Engineer: The target is a thioredoxin-dependent peroxiredoxin from Dikarya: MEFQVGDCIPDLVLLNEDEQEVFLRKIIQDKGLIIFAYPKANTPGCTKQGCGFRDNYPKLMEANYEVLGVSYDSCRAQKNFKTKQNFPFHLLSDREGTLIQALGARKPDGKLFRSHWVFERGTGKCLKKCIGVKPLESVEDVISLVTK

The starting minibinder is: GESLVERLKRTLERIRRRMKRAPGKRKSLKERIARAVAKKLSPELAEDVMNAIESLEDSVDDPNSADVIADDHGEMDPADLEPIIEALAEVVN

This is the structural model for those sequences.
């Protein structure tokens, strides 16, 4: 079954860049959640996407949304990326691709599509799913949705 | 002809293979790359390249990593991408 708009956020736990467990369904109890996926930490396109969410983070927090990045990168690589770019949000290490696959961003060859999803506070329902997006278009699409 | 992104893929794959085959020489290789990119590139582009090299090293055992990193550079201005390829090729050729 392909993950679709209207489906609930997967009940998954992943490690962030500090090797701390992040329970996805606990976050949506208090805030909406934006998840963005990028192919590889510390590359120019992924940096553009992440910095776009960073630069707009005050607007997203004002709309009561949290942001999480995700990729196949190790916790250490995610930590380096977050620190270098001063990301105010956490980055998830999905080494096995469990979340990436569950959200429909895994390519047939095992790589991932740059993507984003927006989840509703409380219900955890997916309000937006965009697979295979360009970095700045990803940011603009999310901002347009959550700051209506 | 071969596109700039395809040339970058080949060059990054050569770097990945060297890192994989000779783990004890990775620091020396990265230092040579750092000197080459500092000589040819703006400080900002040189930093972007060294971040990509660290990302490549983090996934040295994944044969797809060079492709993924090169593809991410594919939207870069050719005027910026060409000297990146030249600097890296100077180290591994």
């Amino acid at each position: 079954m392909e993950f679709q708009v209207g489906d609930c956020i997967p009940d998954l736990v992943l490690l962030n860049e500090d090797e701390q467990e992040v329970f996805l369904r606990k976050i949506i109890q208090d805030k909406g959640l934006i998840i963005f996926a990028y192919p590889k930490a510390n590359t120019p396109g992924c940096t553009k996407q992440g910095c776009g969410f960073r630069d707009n983070y005050p607007k997203l927090m004002e709309a009561n949304y949290e942001v999480l990045g995700v990729s196949y990168d190790s916790c250490r690589a995610q930590k380096n990326f977050k620190t270098k770019q001063n990301f105010p949000f956490h980055l998830l290490s999905d080494r096995e691709g469990t979340l990436i696959q569950a959200l429909g961003a895994r390519k047939p060859d095992g790589k991932l599509f740059r993507s984003h999803w927006v989840f509703e506070r409380g219900t955890g329902k997916c309000l937006k799913k965009c697979i295979g997006v360009k970095p700045l278009e990803s940011v603009e699409d999310v901002i347009s949705l959550v700051t209506k | 002809g071969e596109s700039l992104v395809e040339r970058l893929k080949r060059t990054l794959e050569r770097i990945r293979r060297r890192m994989k085959r000779a783990p004890g020489k990775r620091k020396s290789l990265k230092e040579r790359i750092a000197r080459a990119v500092a000589k040819k590139l703006s400080p900002e582009l040189a930093e972007d390249v060294m971040n990509a090299i660290e990302s490549l090293e983090d996934s040295v055992d994944d044969p797809n990593s060079a492709d993924v990193i090169a593809d991410d550079h594919g939207e870069m201005d050719p005027a910026d991408l060409e000297p990146i390829i030249e600097a890296l090729a100077e180290v591994v050729n």

Analyst: All structures and binding changes here are computed predictions, not measurements.

Engineer: The binder's His73, in helix 4, rests against the target's Pro44. How would you categorise glycine in its place?

Analyst: Affinity-reducing, by prediction, so His73 stays. No reliable pose emerges. Glycine probably leaves the proline uncovered and may loosen the helix.

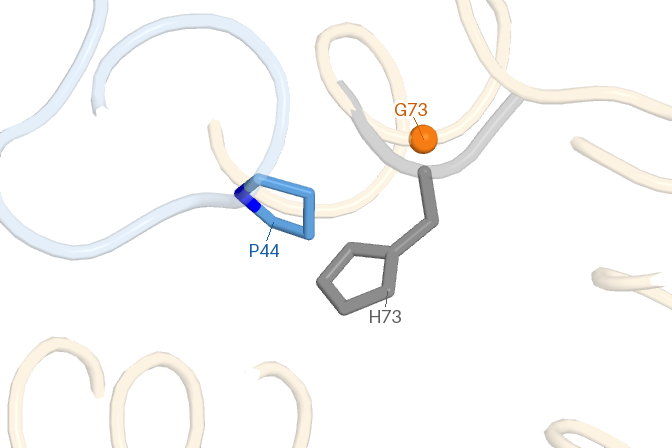
Glycine in place of His73 near Pro44, with the old side chain gray, the new residue orange and target residues blue. Dashes in these pictures mark polar contacts in a single prediction; the discussion ignores those that don't recur across predictions.

Engineer: Ala52, in binder helix 3, just grazes the target's Asn42. Is binding better with glutamine there?

Analyst: No, it's predicted to be far worse, with no dependable placement on the target. There may be too little room for a long side chain.

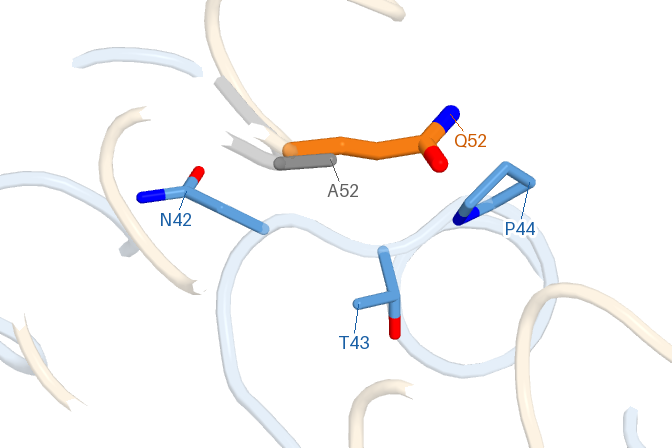
Glutamine in place of Ala52, overlaid on the earlier pose beside target Asn42, Thr43 and Pro44.

Engineer: Glu47, on the same helix, forms a salt bridge with target Lys84. What does asparagine in its place do?

Analyst: It weakens predicted binding and leaves the pose uncertain. Shorter and neutral, asparagine presumably gives up the attraction to that lysine.

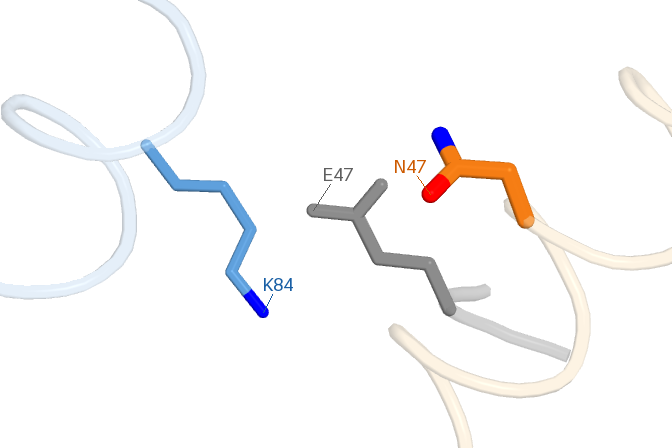
Asparagine in place of Glu47, with target Lys84.

Engineer: Back to the binder's Ala52 and its faint contact with target Asn42. Where does leucine fall?

Analyst: Among the affinity-reducing replacements, as modelled, again without a trustworthy pose. Polar and hydrophobic substitutes both lose, which suggests size is the trouble.

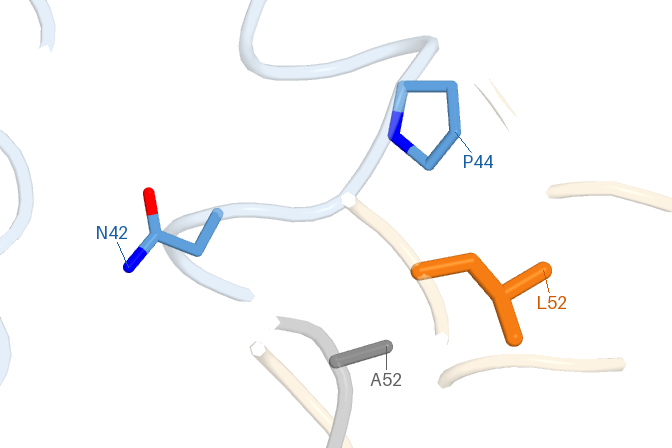
Leucine in place of Ala52, with target Asn42 and Pro44.

Engineer: Met76, in binder helix 4, lies against target Pro44. Does glutamine in its place bind better?

Analyst: Better, yes, by prediction, and this mutant becomes the incumbent. Gln76 keeps the Pro44 contact, reaches the target's Gly45 and hydrogen-bonds to its Lys48. It likely helps by offering similar length with a polar tip.

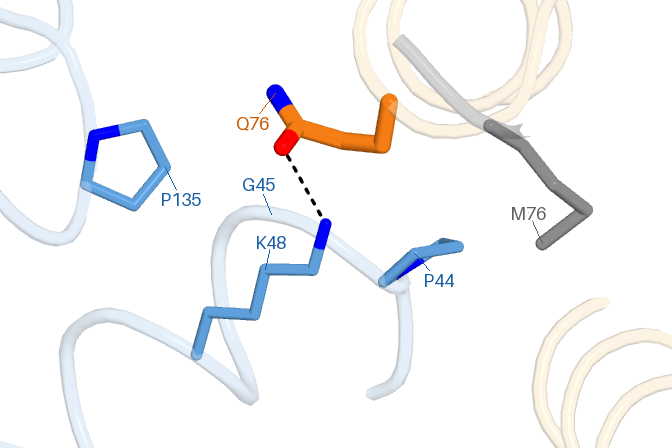
Glutamine in place of Met76, with target Pro44, Gly45, Lys48 and Pro135.

Engineer: Asn51, in binder helix 3, touches target Asn42 and Lys84, hydrogen-bonding to the lysine. What does phenylalanine do here?

Analyst: It sharply weakens predicted binding, and no convincing complex forms. The ring cannot supply that hydrogen bond and probably crowds a polar spot.

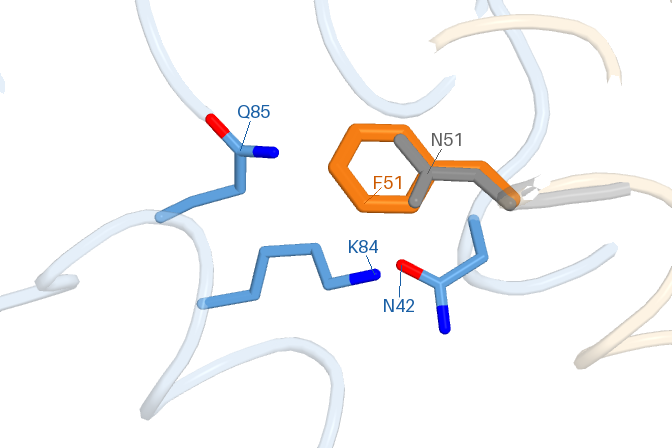
Phenylalanine in place of Asn51, overlaid on the earlier pose beside target Asn42, Lys84 and Gln85.

Engineer: The incumbent's Gln76 meets target Pro44, Gly45 and Lys48. Categorise tyrosine in its place.

Analyst: Strongly affinity-reducing in the prediction, with the pose unresolved. A broad, rigid ring may not fit where a slender, flexible chain does.

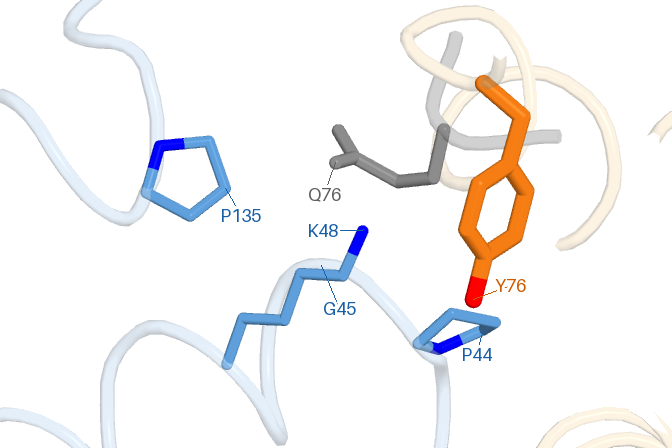
Tyrosine in place of Gln76, with target Pro44, Gly45, Lys48 and Pro135.

Engineer: Ser55, in binder helix 3, touches target Lys40 and hydrogen-bonds to the backbone of Ala41. Is aspartate an improvement?

Analyst: No, computed binding is much worse, with no credible pose. Despite the nearby lysine, a carboxylate may sit badly so close to the target's backbone, and it cannot donate a hydrogen bond as serine can.

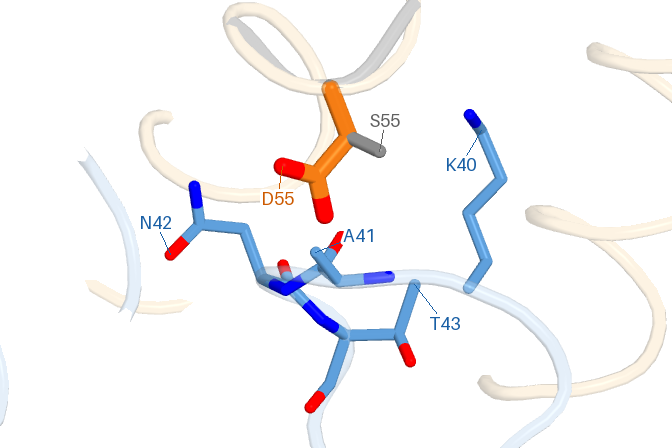
Aspartate in place of Ser55, overlaid on the earlier pose beside target Lys40, Ala41, Asn42 and Thr43.

Engineer: The binder's Glu54, also in helix 3, has a salt bridge to target Lys84. What does aspartate in its place do?

Analyst: It strengthens predicted binding, so Asp54 joins Gln76 in the incumbent. The salt bridge survives, and binder Asp58 gains a hydrogen bond to target Asn80. Binder Asn51, Asn64 and Ile69 lose packing against target Lys84, Lys111 and Lys40, respectively. The shorter acid may reseat the helix, though these mixed changes don't settle the cause.

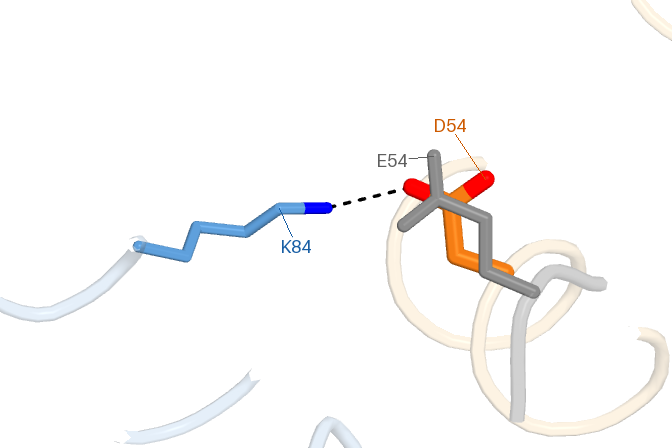
Aspartate in place of Glu54, with target Lys84.

Engineer: Asp72, in binder helix 4, hydrogen-bonds to the target's Thr43 and Gly45 backbone, and forms a salt bridge with its Arg114. How does glutamate there rate?

Analyst: About affinity-neutral, as predicted, so Asp72 stays. Glutamate preserves those interactions and also touches target Pro39. The carboxylate seems to matter more than the length of its stem.

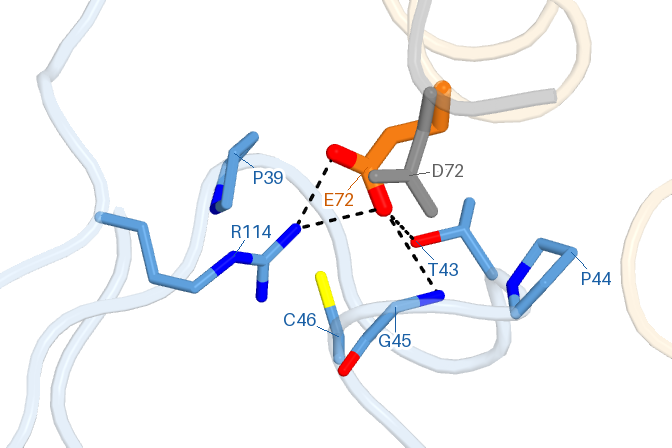
Glutamate in place of Asp72, with target Pro39, Thr43, Pro44, Gly45, Cys46 and Arg114.

Engineer: In this incumbent, Gln76 contacts target Pro44, Gly45 and Pro135. Is binding better with threonine in its place?

Analyst: It's expected to be far worse, and the binder finds no clear placement. Threonine is polar too, but probably too short, and its branched shape suits helices poorly.

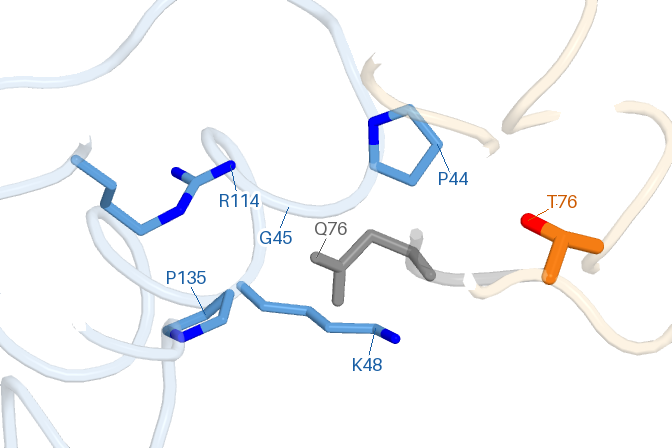
Threonine in place of Gln76, overlaid on the earlier pose beside target Pro44, Gly45, Lys48, Arg114 and Pro135.

Engineer: The binder's His73 still lies against target Pro44. What does phenylalanine in its place do?

Analyst: It strengthens modelled binding, and Phe73 is carried forward. The Pro44 contact remains, although binder Gln76 loses touch with target Pro135. A nonpolar aromatic face plausibly suits the proline ring better than histidine does.

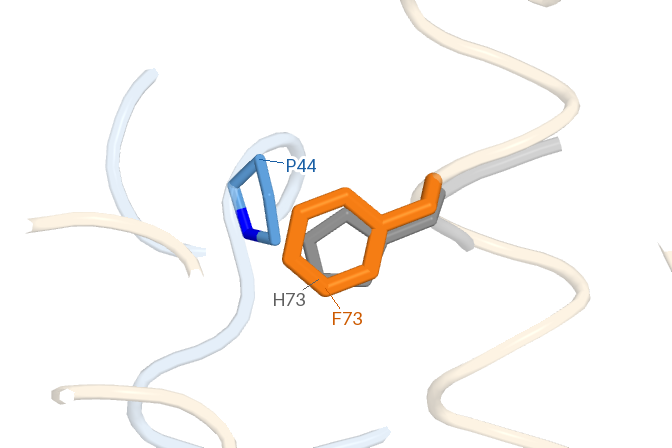
Phenylalanine in place of His73, with target Pro44.

Engineer: Then categorise tyrosine in place of Phe73, facing that same proline.

Analyst: Strongly affinity-reducing, by prediction. Tyrosine still meets target Pro44, but binder Asp48 no longer does. The added hydroxyl may be hard to accommodate, though the contacts hardly explain so large a drop.

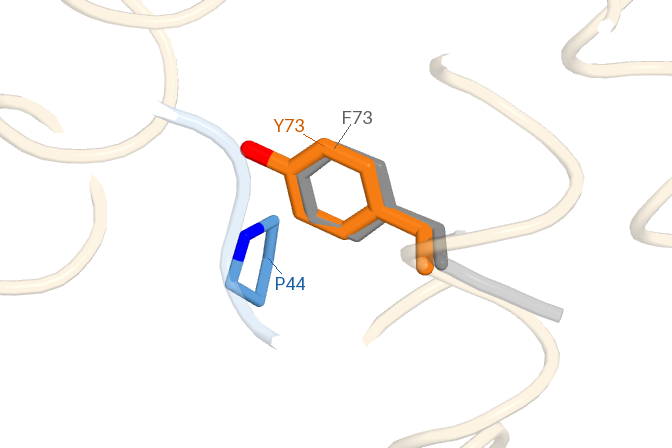
Tyrosine in place of Phe73, with target Pro44.

Engineer: And is binding better with leucine in place of Phe73, against target Pro44?

Analyst: No, it's predicted to be worse. Leucine reaches the proline, but binder Gln76 loses contact with target Gly45. Hydrophobicity alone seems insufficient, and the flat ring probably fits better.

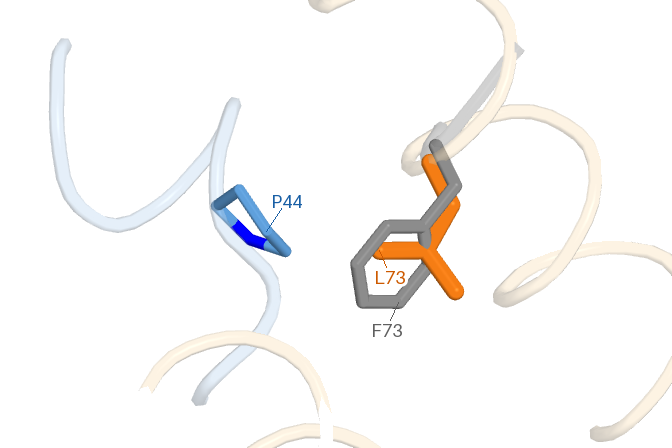
Leucine in place of Phe73, with target Pro44.

Engineer: The binder's Ser55 now touches target Asn42 and still hydrogen-bonds to the Ala41 backbone. What does lysine in its place do?

Analyst: It greatly weakens computed binding, leaving no believable pose. Both charges lose here, so the site likely needs something small and neutral.

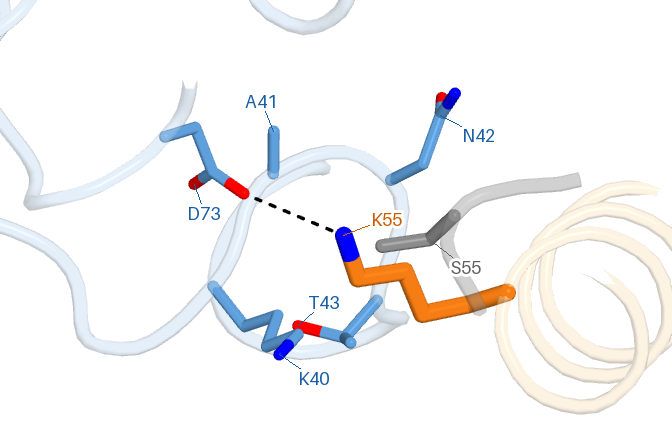
Lysine in place of Ser55, with target Lys40, Ala41, Asn42, Thr43 and Asp73.

Engineer: How would you class serine in place of binder Ala52, which only brushes target Asn42?

Analyst: Roughly affinity-neutral in the prediction, so alanine remains. A hydrogen bond appears between the backbones of Ser52 and target Asn42, without evident benefit. Tolerating serine but neither glutamine nor leucine fits a size limit.

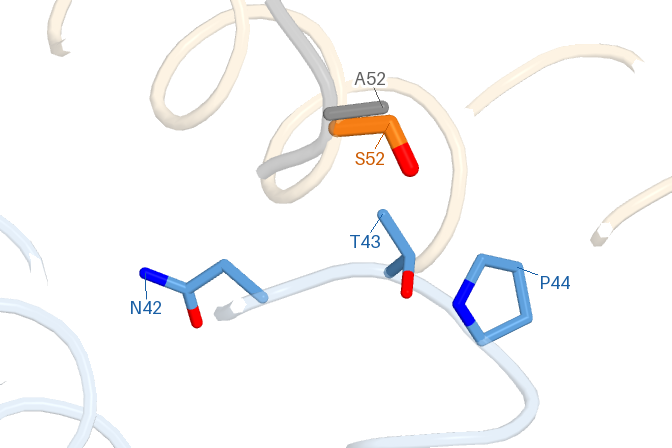
Serine in place of Ala52, with target Asn42, Thr43 and Pro44.

Engineer: Binder Asn51 touches target Asn42 and hydrogen-bonds to Lys84. Is binding better with glutamine there?

Analyst: No, modelled binding is worse. Gln51 hydrogen-bonds to target Thr47 instead, merely touches Lys84 and leaves Asn42. A new salt bridge from binder Glu75 to target Arg114 doesn't make up for it. The longer amide probably overshoots asparagine's partners.

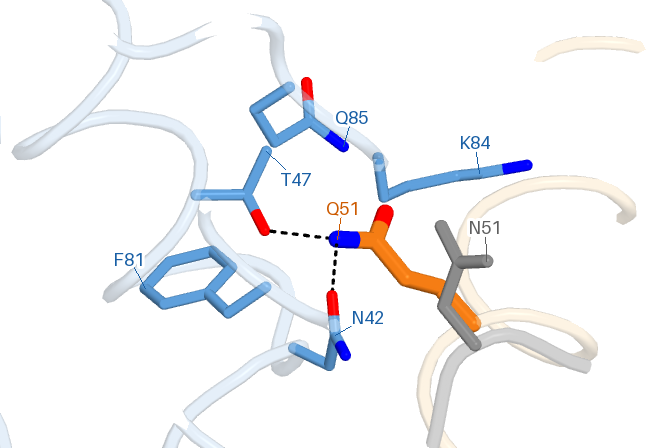
Glutamine in place of Asn51, with target Asn42, Thr47, Phe81, Lys84 and Gln85.

Engineer: Which design is best overall?

Analyst: The one combining Asp54, Phe73 and Gln76. Its predicted binding is far better than the starting design's, and its interface is modelled with confidence.

Its sequence is: GESLVERLKRTLERIRRRMKRAPGKRKSLKERIARAVAKKLSPELAEDVMNAIDSLEDSVDDPNSADVIADDFGEQDPADLEPIIEALAEVVN

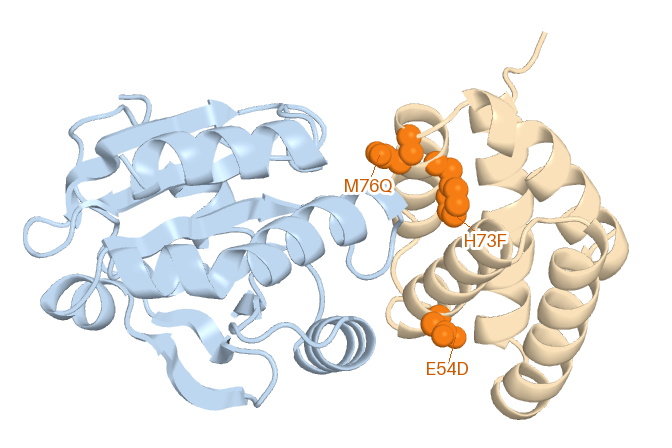
The final complex, with the target pale blue, the binder pale orange and the changed side chains as orange spheres.

Engineer: What does this target want from a binder?

Analyst: The predictions favor close cover of the target's stretch from Pro39 to Gly45, flanked by acids that meet its basic residues. On binder helix 4, that means phenylalanine at 73 against Pro44, and glutamine at 76 reaching Pro44, Gly45 and Lys48. Either acid serves at 72, facing Thr43, Gly45 and Arg114. Binder Val68 and Ile69 add nonpolar contact around target Lys40, and Asp67 pairs with target Lys111, though no mutant probes those three.

On binder helix 3, they favor short side chains: asparagine at 51 and aspartate at 54 for the target's Lys84, alanine or serine at 52 beside its Asn42, and serine at 55 for its Ala41 backbone. Keeping Glu47 is also favored over asparagine.

They argue against larger side chains at binder positions 51 and 52, aspartate or lysine at 55, glycine, leucine or tyrosine at 73, and threonine or tyrosine at 76.